# Antibody variants against Sporosarcina globispora isomaltosyltransferase

The antibody Fv covered a surface of the isomaltosyltransferase CtsY made mostly of loops, with a few strand residues among them. This surface combined exposed backbone with aromatic, polar and acidic side chains.

Target sequence, possibly a single domain of the enzyme: VEYEAEFGVQSGVSTNTNHAGYTGTGFVDGFETLGDNVAFDVSVKAAGTYTMKVRYSSGAGNGSRAIYVNNTKVTDLALPQTTSWDTWGTATFSVSLSTGLNTVKVSYDGTSSLGINFDNIAIV

Starting Fv: VH: QVQLQESGPGLVKPSETLSLTCTVSGFSITSYFVHWVRQAPGKGLEWLGVIWYSGRTDYNTPFTSRLTISVDTSKNQFSLKLSSVTAADTAVYYCARQWVNFSYGPFDYWGQGTLVTVSS VL: EIVLTQSPDFQSVTPKEKVTITCRASQSIGSDLHWYQQKPDQSPKLLIKRASQSISGIPSRFSGSGSGTDFTLTINSLEAEDAATYYCHQSYSAPLTFGQGTKLEIK

Backbone model:
Amino acid sequence: VEYEAEFGVQSGVSTNTNHAGYTGTGFVDGFETLGDNVAFDVSVKAAGTYTMKVRYSSGAGNGSRAIYVNNTKVTDLALPQTTSWDTWGTATFSVSLSTGLNTVKVSYDGTSSLGINFDNIAIV
Amino acid sequence: QVQLQESGPGLVKPSETLSLTCTVSGFSITSYFVHWVRQAPGKGLEWLGVIWYSGRTDYNTPFTSRLTISVDTSKNQFSLKLSSVTAADTAVYYCARQWVNFSYGPFDYWGQGTLVTVSS
Amino acid sequence: EIVLTQSPDFQSVTPKEKVTITCRASQSIGSDLHWYQQKPDQSPKLLIKRASQSISGIPSRFSGSGSGTDFTLTINSLEAEDAATYYCHQSYSAPLTFGQGTKLEIK
Repeated sequence: VEYEAEFGVQSGVSTNTNHAGYTGTGFVDGFETLGDNVAFDVSVKAAGTYTMKVRYSSGAGNGSRAIYVNNTKVTDLALPQTTSWDTWGTATFSVSLSTGLNTVKVSYDGTSSLGINFDNIAIV
Repeated sequence: QVQLQESGPGLVKPSETLSLTCTVSGFSITSYFVHWVRQAPGKGLEWLGVIWYSGRTDYNTPFTSRLTISVDTSKNQFSLKLSSVTAADTAVYYCARQWVNFSYGPFDYWGQGTLVTVSS
Repeated sequence: EIVLTQSPDFQSVTPKEKVTITCRASQSIGSDLHWYQQKPDQSPKLLIKRASQSISGIPSRFSGSGSGTDFTLTINSLEAEDAATYYCHQSYSAPLTFGQGTKLEIK
């Protein structure tokens, strides 16, 4: 299931369209202040380990963003450099989710680096 | 204290290569990107390009075949080389910095600029 | 490429007056428009970022407004030291571009 960043709950960030190749109607950038994030309500039928995929662009170098589940930080996700700001990569990691509703956040916190363009997440 | 300082020869002959350096201090070169901008005498500002943290560069379209921007992190120095110059390349050349948290953004500090004249 | 057109090209103004300078973009650029002041023989200095955000150390008489294609820099009660050329700058997409400039002189 895909969740478009521009339809998540945005805090301190904004939707833009100035780089080609995004899915949906845009992507999110503007991670400027600690705590800036996009949040998603992710519902699963069973507790367990799921694969999370983050689609992003990082044209300046190897960046990172913090991932929170239900207000607990679960990883600093590496976002390897893309070949340009109009080129998109996918970062993948395993995430533990509880039965029912989970709040998943892609956040800029004290260990995050560089500007990134954030397109969507997928939970599989 | 943030400083950017351009330096290089003020006179370059036509068809030769213009070579400048921008020495920076007072900030971490991992927190800002450095752009080059020029201004012909009596004219407006023209963006030339940027070098990203990874070493990748983006150049303004007319300069893609002539421009090389690089960085020496051990010296906190950014370099600009513009080959095959003509009188049209006579300008004040500036380096300017941008915070790393956007793909592109405003230039919050500029160097003082250095005039390069292309003349025989 | 995105063309930025400033108005006016030149304005002679009296101290204490309110001055407005406009910048129109050839396509929507959201709020990715910045304003610079350049005094003779000096480098540009950032006055306003992202259309309307203030910069530390810049007098409060400078303000910016607008979004999309139409942007305005306002100097509320001009001072003699504000005689300079003003440029708008878009960072929405490469190539980055500047307006042609607006020169303010004091009467």

Every structure and every effect on binding described here was computed, and none was measured. Antibody residues carry the prefix H: for the heavy chain or L: for the light chain, target residues carry none, and numbering is sequential along each chain shown. Each round edited the current lead, the best design up to that point, and was compared with it.

## CDR-L3 at Asn18 and the heavy chain at Ala60

Round 1 introduced L:Tyr92→Gln, which probably lowered predicted affinity. The tyrosine had hydrogen-bonded to Thr17 and rested against Asn18, which its backbone also bonded. The glutamine variant could not be placed reliably on the target, so a need for the ring was only a tentative inference. The starting design remained the current lead.

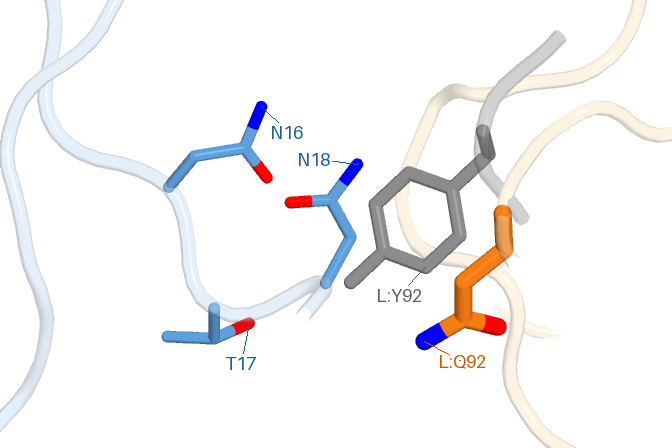
L:Tyr92→Gln beside Asn16, Thr17 and Asn18, with the old side chain in gray, the new one in orange and target residues in blue. Only one of the repeated predictions is pictured each time, with dashes for its possible hydrogen bonds; the text counts only contacts that most of the models share.

In round 2, H:Tyr53→Thr raised predicted affinity by a large margin. Both residues formed a backbone-to-backbone hydrogen bond with Ala60, but threonine also bonded to that backbone through its side chain. A hydroxyl held close to the main chain apparently suited this close approach of CDR-H2 better than one at the end of a ring. The edit was carried forward.

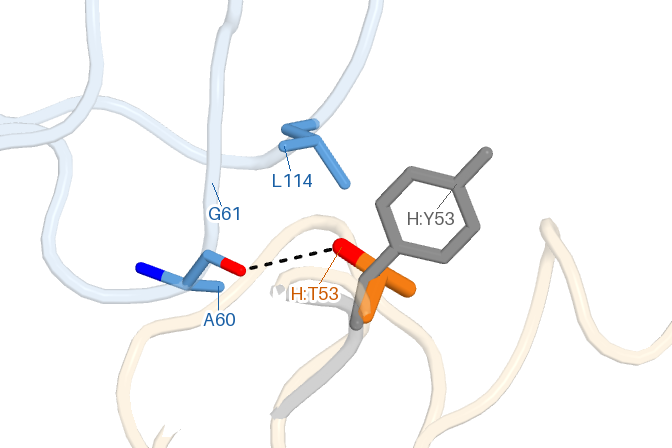
H:Tyr53→Thr with target Ala60, Gly61 and Leu114.

H:Phe33→Trp, in round 3, was predicted to destabilize the complex. The larger CDR-H1 ring kept the contact with Ala60 and reached Trp85. Although contacts also formed elsewhere, H:Thr53 lost its side-chain bond to Ala60, and packing was lost between H:Trp99 and Glu32 and between H:Val100 and Leu114. The added bulk may have displaced neighboring loops, and the edit was dropped.

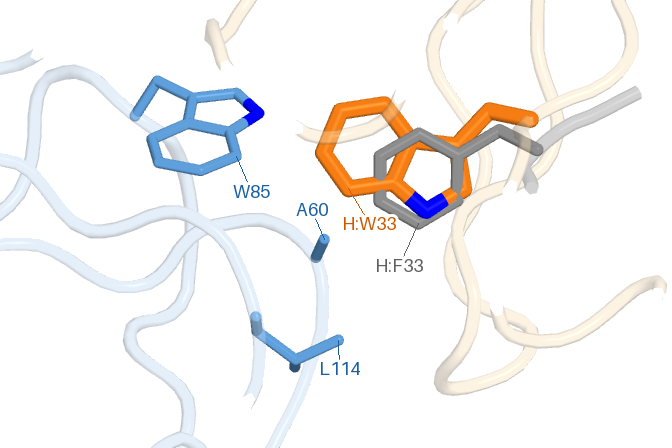
H:Phe33→Trp with target Ala60, Trp85 and Leu114.

## Around Glu32, His19 and Ala60

Round 4 tested L:Arg50→Asn, and predicted affinity was essentially unchanged. The CDR-L2 arginine had formed a salt bridge with Glu32, whereas asparagine made no lasting contact. That bridge seemed to contribute little on balance, as is common for charge pairs that compete with water. The current lead kept arginine.

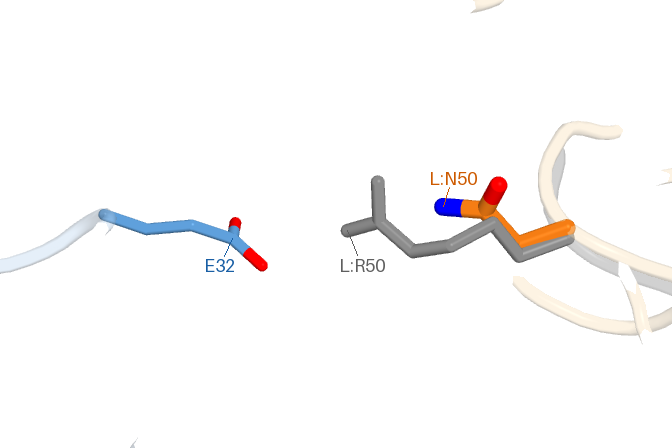
L:Arg50→Asn with target Glu32.

With H:Ser103→Gln in round 5, predicted affinity held level. Glutamine preserved this CDR-H3 position's hydrogen bond to His19 and its contact with Trp85, exchanging packing against His19 for a bond to Asn117. H:Asn101 gained contacts, but CDR-H2 lost some with Ala60, Gln81 and Trp85. These changes may have cancelled out, and serine was retained.

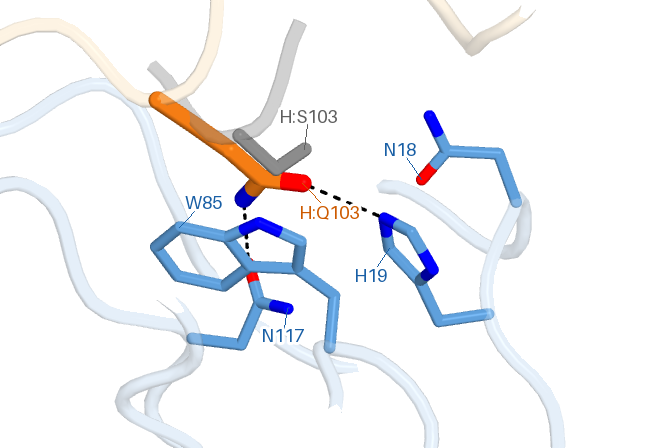
H:Ser103→Gln with target Asn18, His19, Trp85 and Asn117.

Round 6 made H:Phe33→Tyr, which was expected to help slightly and entered the current lead. Either ring lay against Ala60, and the hydroxyl found no partner in this model. Elsewhere, H:Asn101 switched from Phe31 and Tyr108 to Glu32, H:Phe102 reached Asp29, and H:Thr53 lost its main-chain bond to Ala60. These mixed shifts did not clearly explain the small gain.

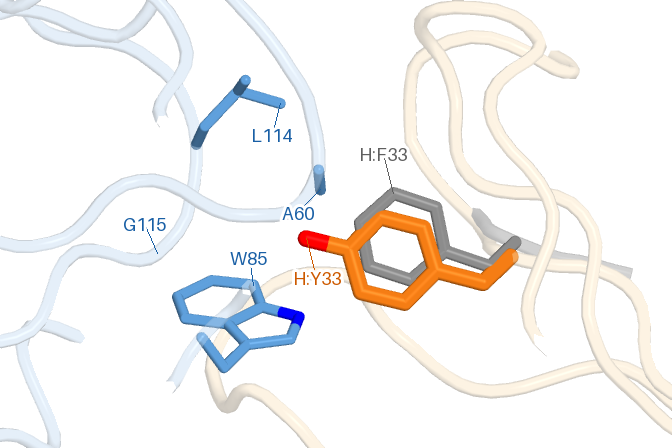
H:Phe33→Tyr with target Ala60, Trp85, Leu114 and Gly115.

## The center of CDR-H3 and CDR-L3

Round 7 combined H:Val100→Met with L:Tyr92→His and left predicted affinity about where it was. Methionine kept valine's contact with Leu114 and backbone bond to Gly115 while extending to Tyr108 and Ser113. Histidine maintained the Asn18 contacts but lost the bond to Thr17. The edits could have been individually neutral or offsetting, and neither was kept.

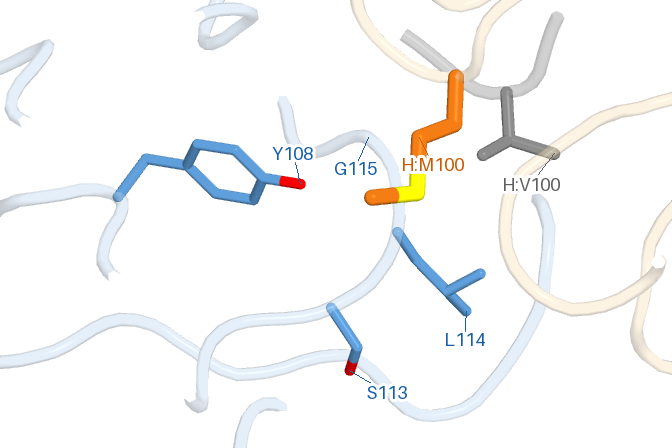
H:Val100→Met with target Tyr108, Ser113, Leu114 and Gly115.

After H:Asn101→Gly and L:Ala94→Arg in round 8, predicted affinity increased, and both edits were carried forward. Asparagine had engaged Glu32, whereas glycine bonded backbone to backbone with Gly30, perhaps because its flexibility let the loop settle differently. H:Trp99 gained a hydrogen bond to Glu32, H:Thr53 recovered its main-chain bond to Ala60, and H:Tyr33 replaced H:Val100 as a partner of Gly115. Neither alanine nor arginine at L:94 held a consistent target contact in this comparison, but the paired design could not assign the gain to glycine alone.

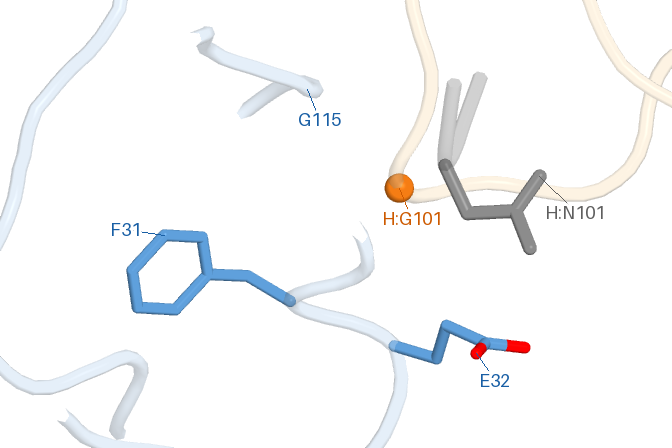
H:Asn101→Gly with target Phe31, Glu32 and Gly115.

H:Val100→Tyr and H:Phe102→Tyr, made together in round 9, were predicted to stabilize the complex. Valine had by then only grazed Phe31 and Glu32. H:Tyr100 lay against Glu32, Tyr108 and Leu114 and hydrogen-bonded to Tyr108 and the Leu114 backbone. H:Tyr102 kept the ring contacts with Asp29, Gly30 and Glu32 and added a hydrogen bond to Glu32. Rings bearing hydroxyls appeared to suit this partly polar patch, although their separate contributions were unresolved. Both joined the current lead.

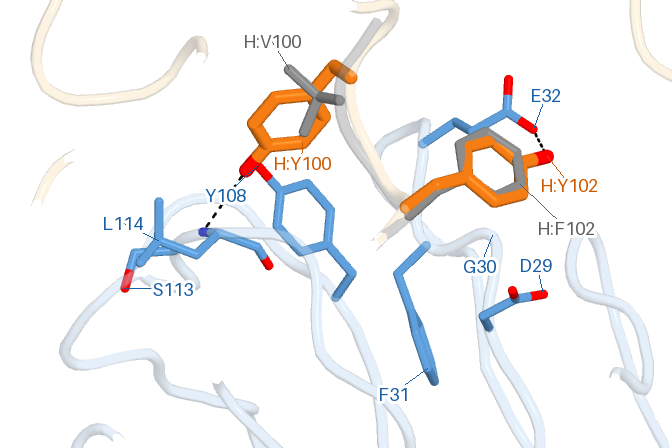
H:Val100→Tyr and H:Phe102→Tyr with target residues including Asp29, Gly30, Glu32, Tyr108 and Leu114.

## CDR-H2 along Gly59, Ala60 and Gln81

In round 10, H:Ser54→Val decreased predicted affinity. Valine retained the main-chain bond to Ala60 and pressed against that residue, but could not reproduce serine's side-chain bonds to Gln81 and the Ala60 backbone. A salt bridge between L:Arg94 and Asp86, present in the current lead by this stage, also disappeared. Nonpolar contact seemed a poor substitute for the hydroxyl, and serine stayed.

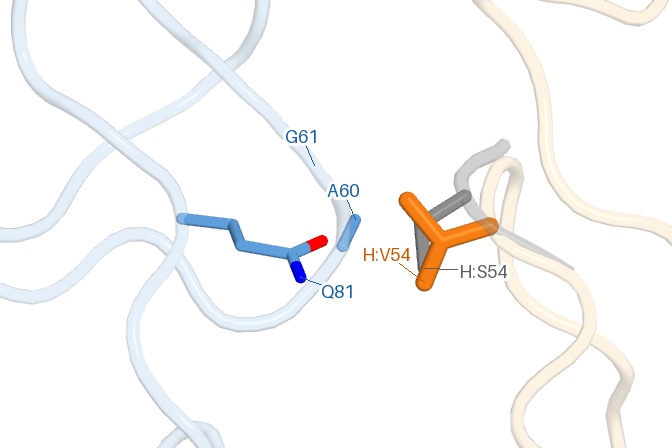
H:Ser54→Val with target Ala60, Gly61 and Gln81.

Round 11 brought H:Arg56→Asn, with no appreciable change in predicted affinity. Arginine had bonded to the Gly59 backbone and leaned on Ser84, while asparagine merely brushed Gln81. Either those contacts mattered little or new light-chain bonds to Ser14 and Thr17 compensated. The edit was not adopted.

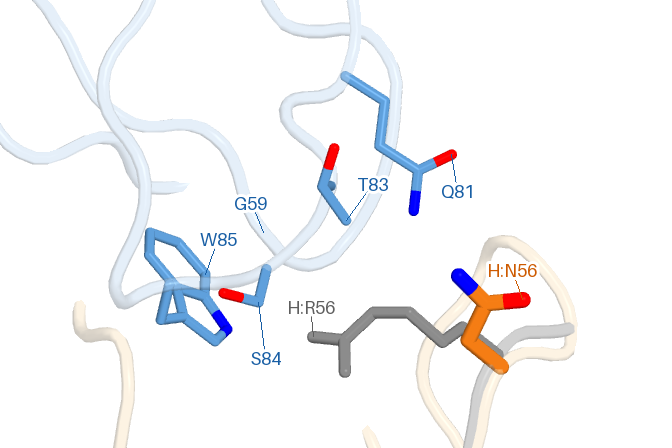
H:Arg56→Asn with target Gly59, Gln81, Thr83, Ser84 and Trp85.

## Aromatic positions in CDR-H2 and CDR-H3

Round 12 paired H:Trp52→Ile with H:Tyr102→Phe, and predicted affinity fell sharply. Tryptophan had rested against Ala60 and Trp85, and tyrosine had bonded to Glu32. The variant yielded no dependable binding geometry and was set aside. Because earlier leads had tolerated H:Phe102, loss of the broad tryptophan ring was the likelier cause, though it was not tested alone.

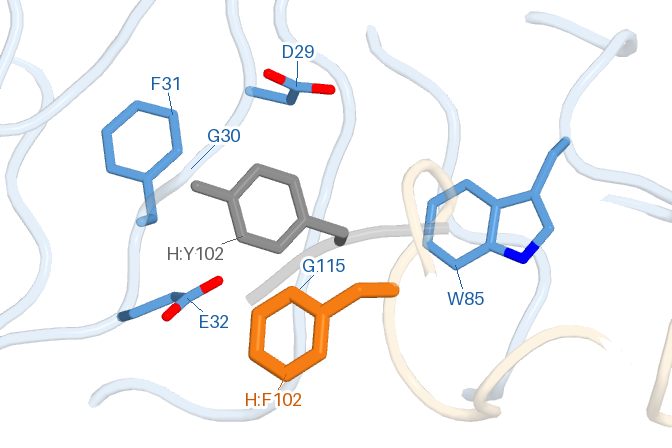
H:Tyr102→Phe with target residues including Asp29, Gly30, Glu32 and Trp85.

In round 13, H:Trp99→Asp together with H:Tyr102→Phe was expected to hurt binding severely. Both original residues had hydrogen-bonded to Glu32, and the new complex was too uncertain for its contacts to be read. Repulsion between aspartate and Glu32 was a plausible explanation, possibly compounded by the missing hydroxyl. The current lead was unchanged.

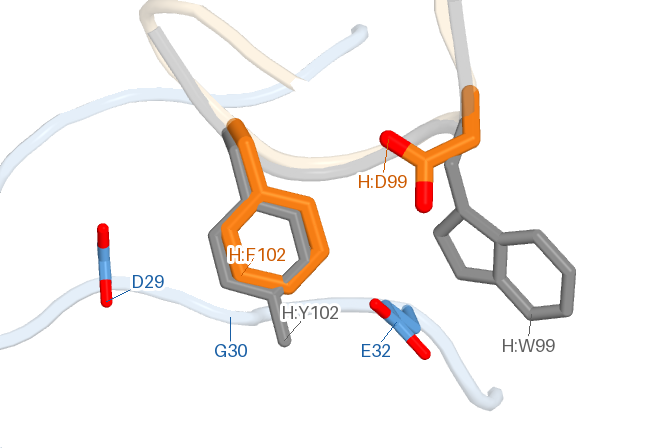
H:Trp99→Asp and H:Tyr102→Phe with target Asp29, Gly30 and Glu32.

H:Trp99→Asn and H:Tyr100→Ile, in round 14, lowered predicted affinity slightly and were not kept. Asparagine made only marginal contact with Glu32, and a salt bridge from L:Lys49 to Glu32 was lost. Isoleucine gave up tyrosine's hydrogen bonds but still touched Leu114 and formed a backbone bond with Gly115. The mild decline suggested that round 13 reflected the added negative charge more than the missing ring, although the accompanying edits differed.

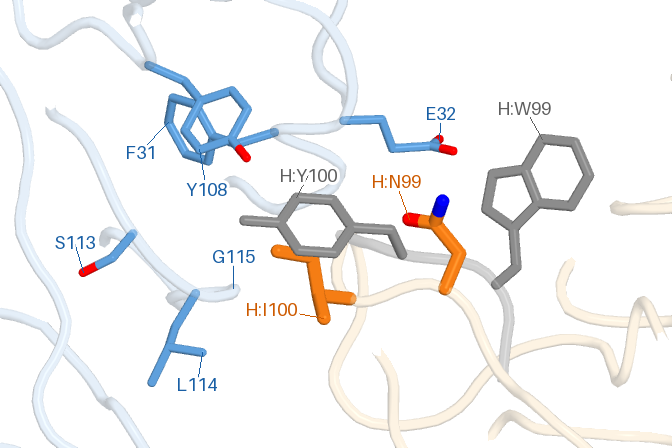
H:Trp99→Asn and H:Tyr100→Ile with target residues including Glu32, Tyr108, Leu114 and Gly115.

## The whole interface

The design from round 9 ranked highest, with predicted affinity far above that of the start. It carried H:Phe33→Tyr, H:Tyr53→Thr, H:Val100→Tyr, H:Asn101→Gly, H:Phe102→Tyr and L:Ala94→Arg, and its interface was modelled with confidence.

Final Fv: VH: QVQLQESGPGLVKPSETLSLTCTVSGFSITSYYVHWVRQAPGKGLEWLGVIWTSGRTDYNTPFTSRLTISVDTSKNQFSLKLSSVTAADTAVYYCARQWYGYSYGPFDYWGQGTLVTVSS VL: EIVLTQSPDFQSVTPKEKVTITCRASQSIGSDLHWYQQKPDQSPKLLIKRASQSISGIPSRFSGSGSGTDFTLTINSLEAEDAATYYCHQSYSRPLTFGQGTKLEIK

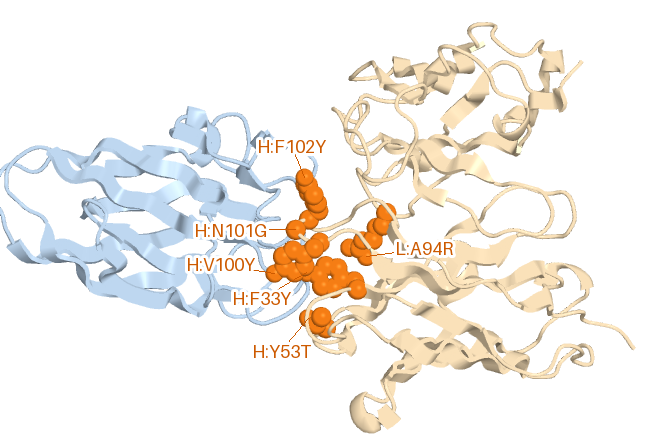
The final complex, with the target in pale blue, the antibody in pale orange and side chains that differ from the start as orange spheres.

The predictions favored small hydroxyl side chains facing the Ala60 backbone, threonine at H:53 and serine at H:54, supported by tryptophan at H:52 and, narrowly, tyrosine at H:33. Across Gly30, Glu32, Tyr108 and Leu114, they favored aromatic hydrogen-bond donors at H:99, H:100 and H:102 with glycine at H:101, although that evidence came from paired edits. On the light chain, a ring at L:92 probably suited Asn18, and L:Arg94 paired with Asp86 in the final model without its benefit being isolated. L:50, H:56 and H:103 each tolerated a neutral amide. The predictions argued against tryptophan at H:33, tyrosine at H:53 and valine at H:54 and, less directly, against removing the ring at H:52 or placing an acid at H:99 near Glu32.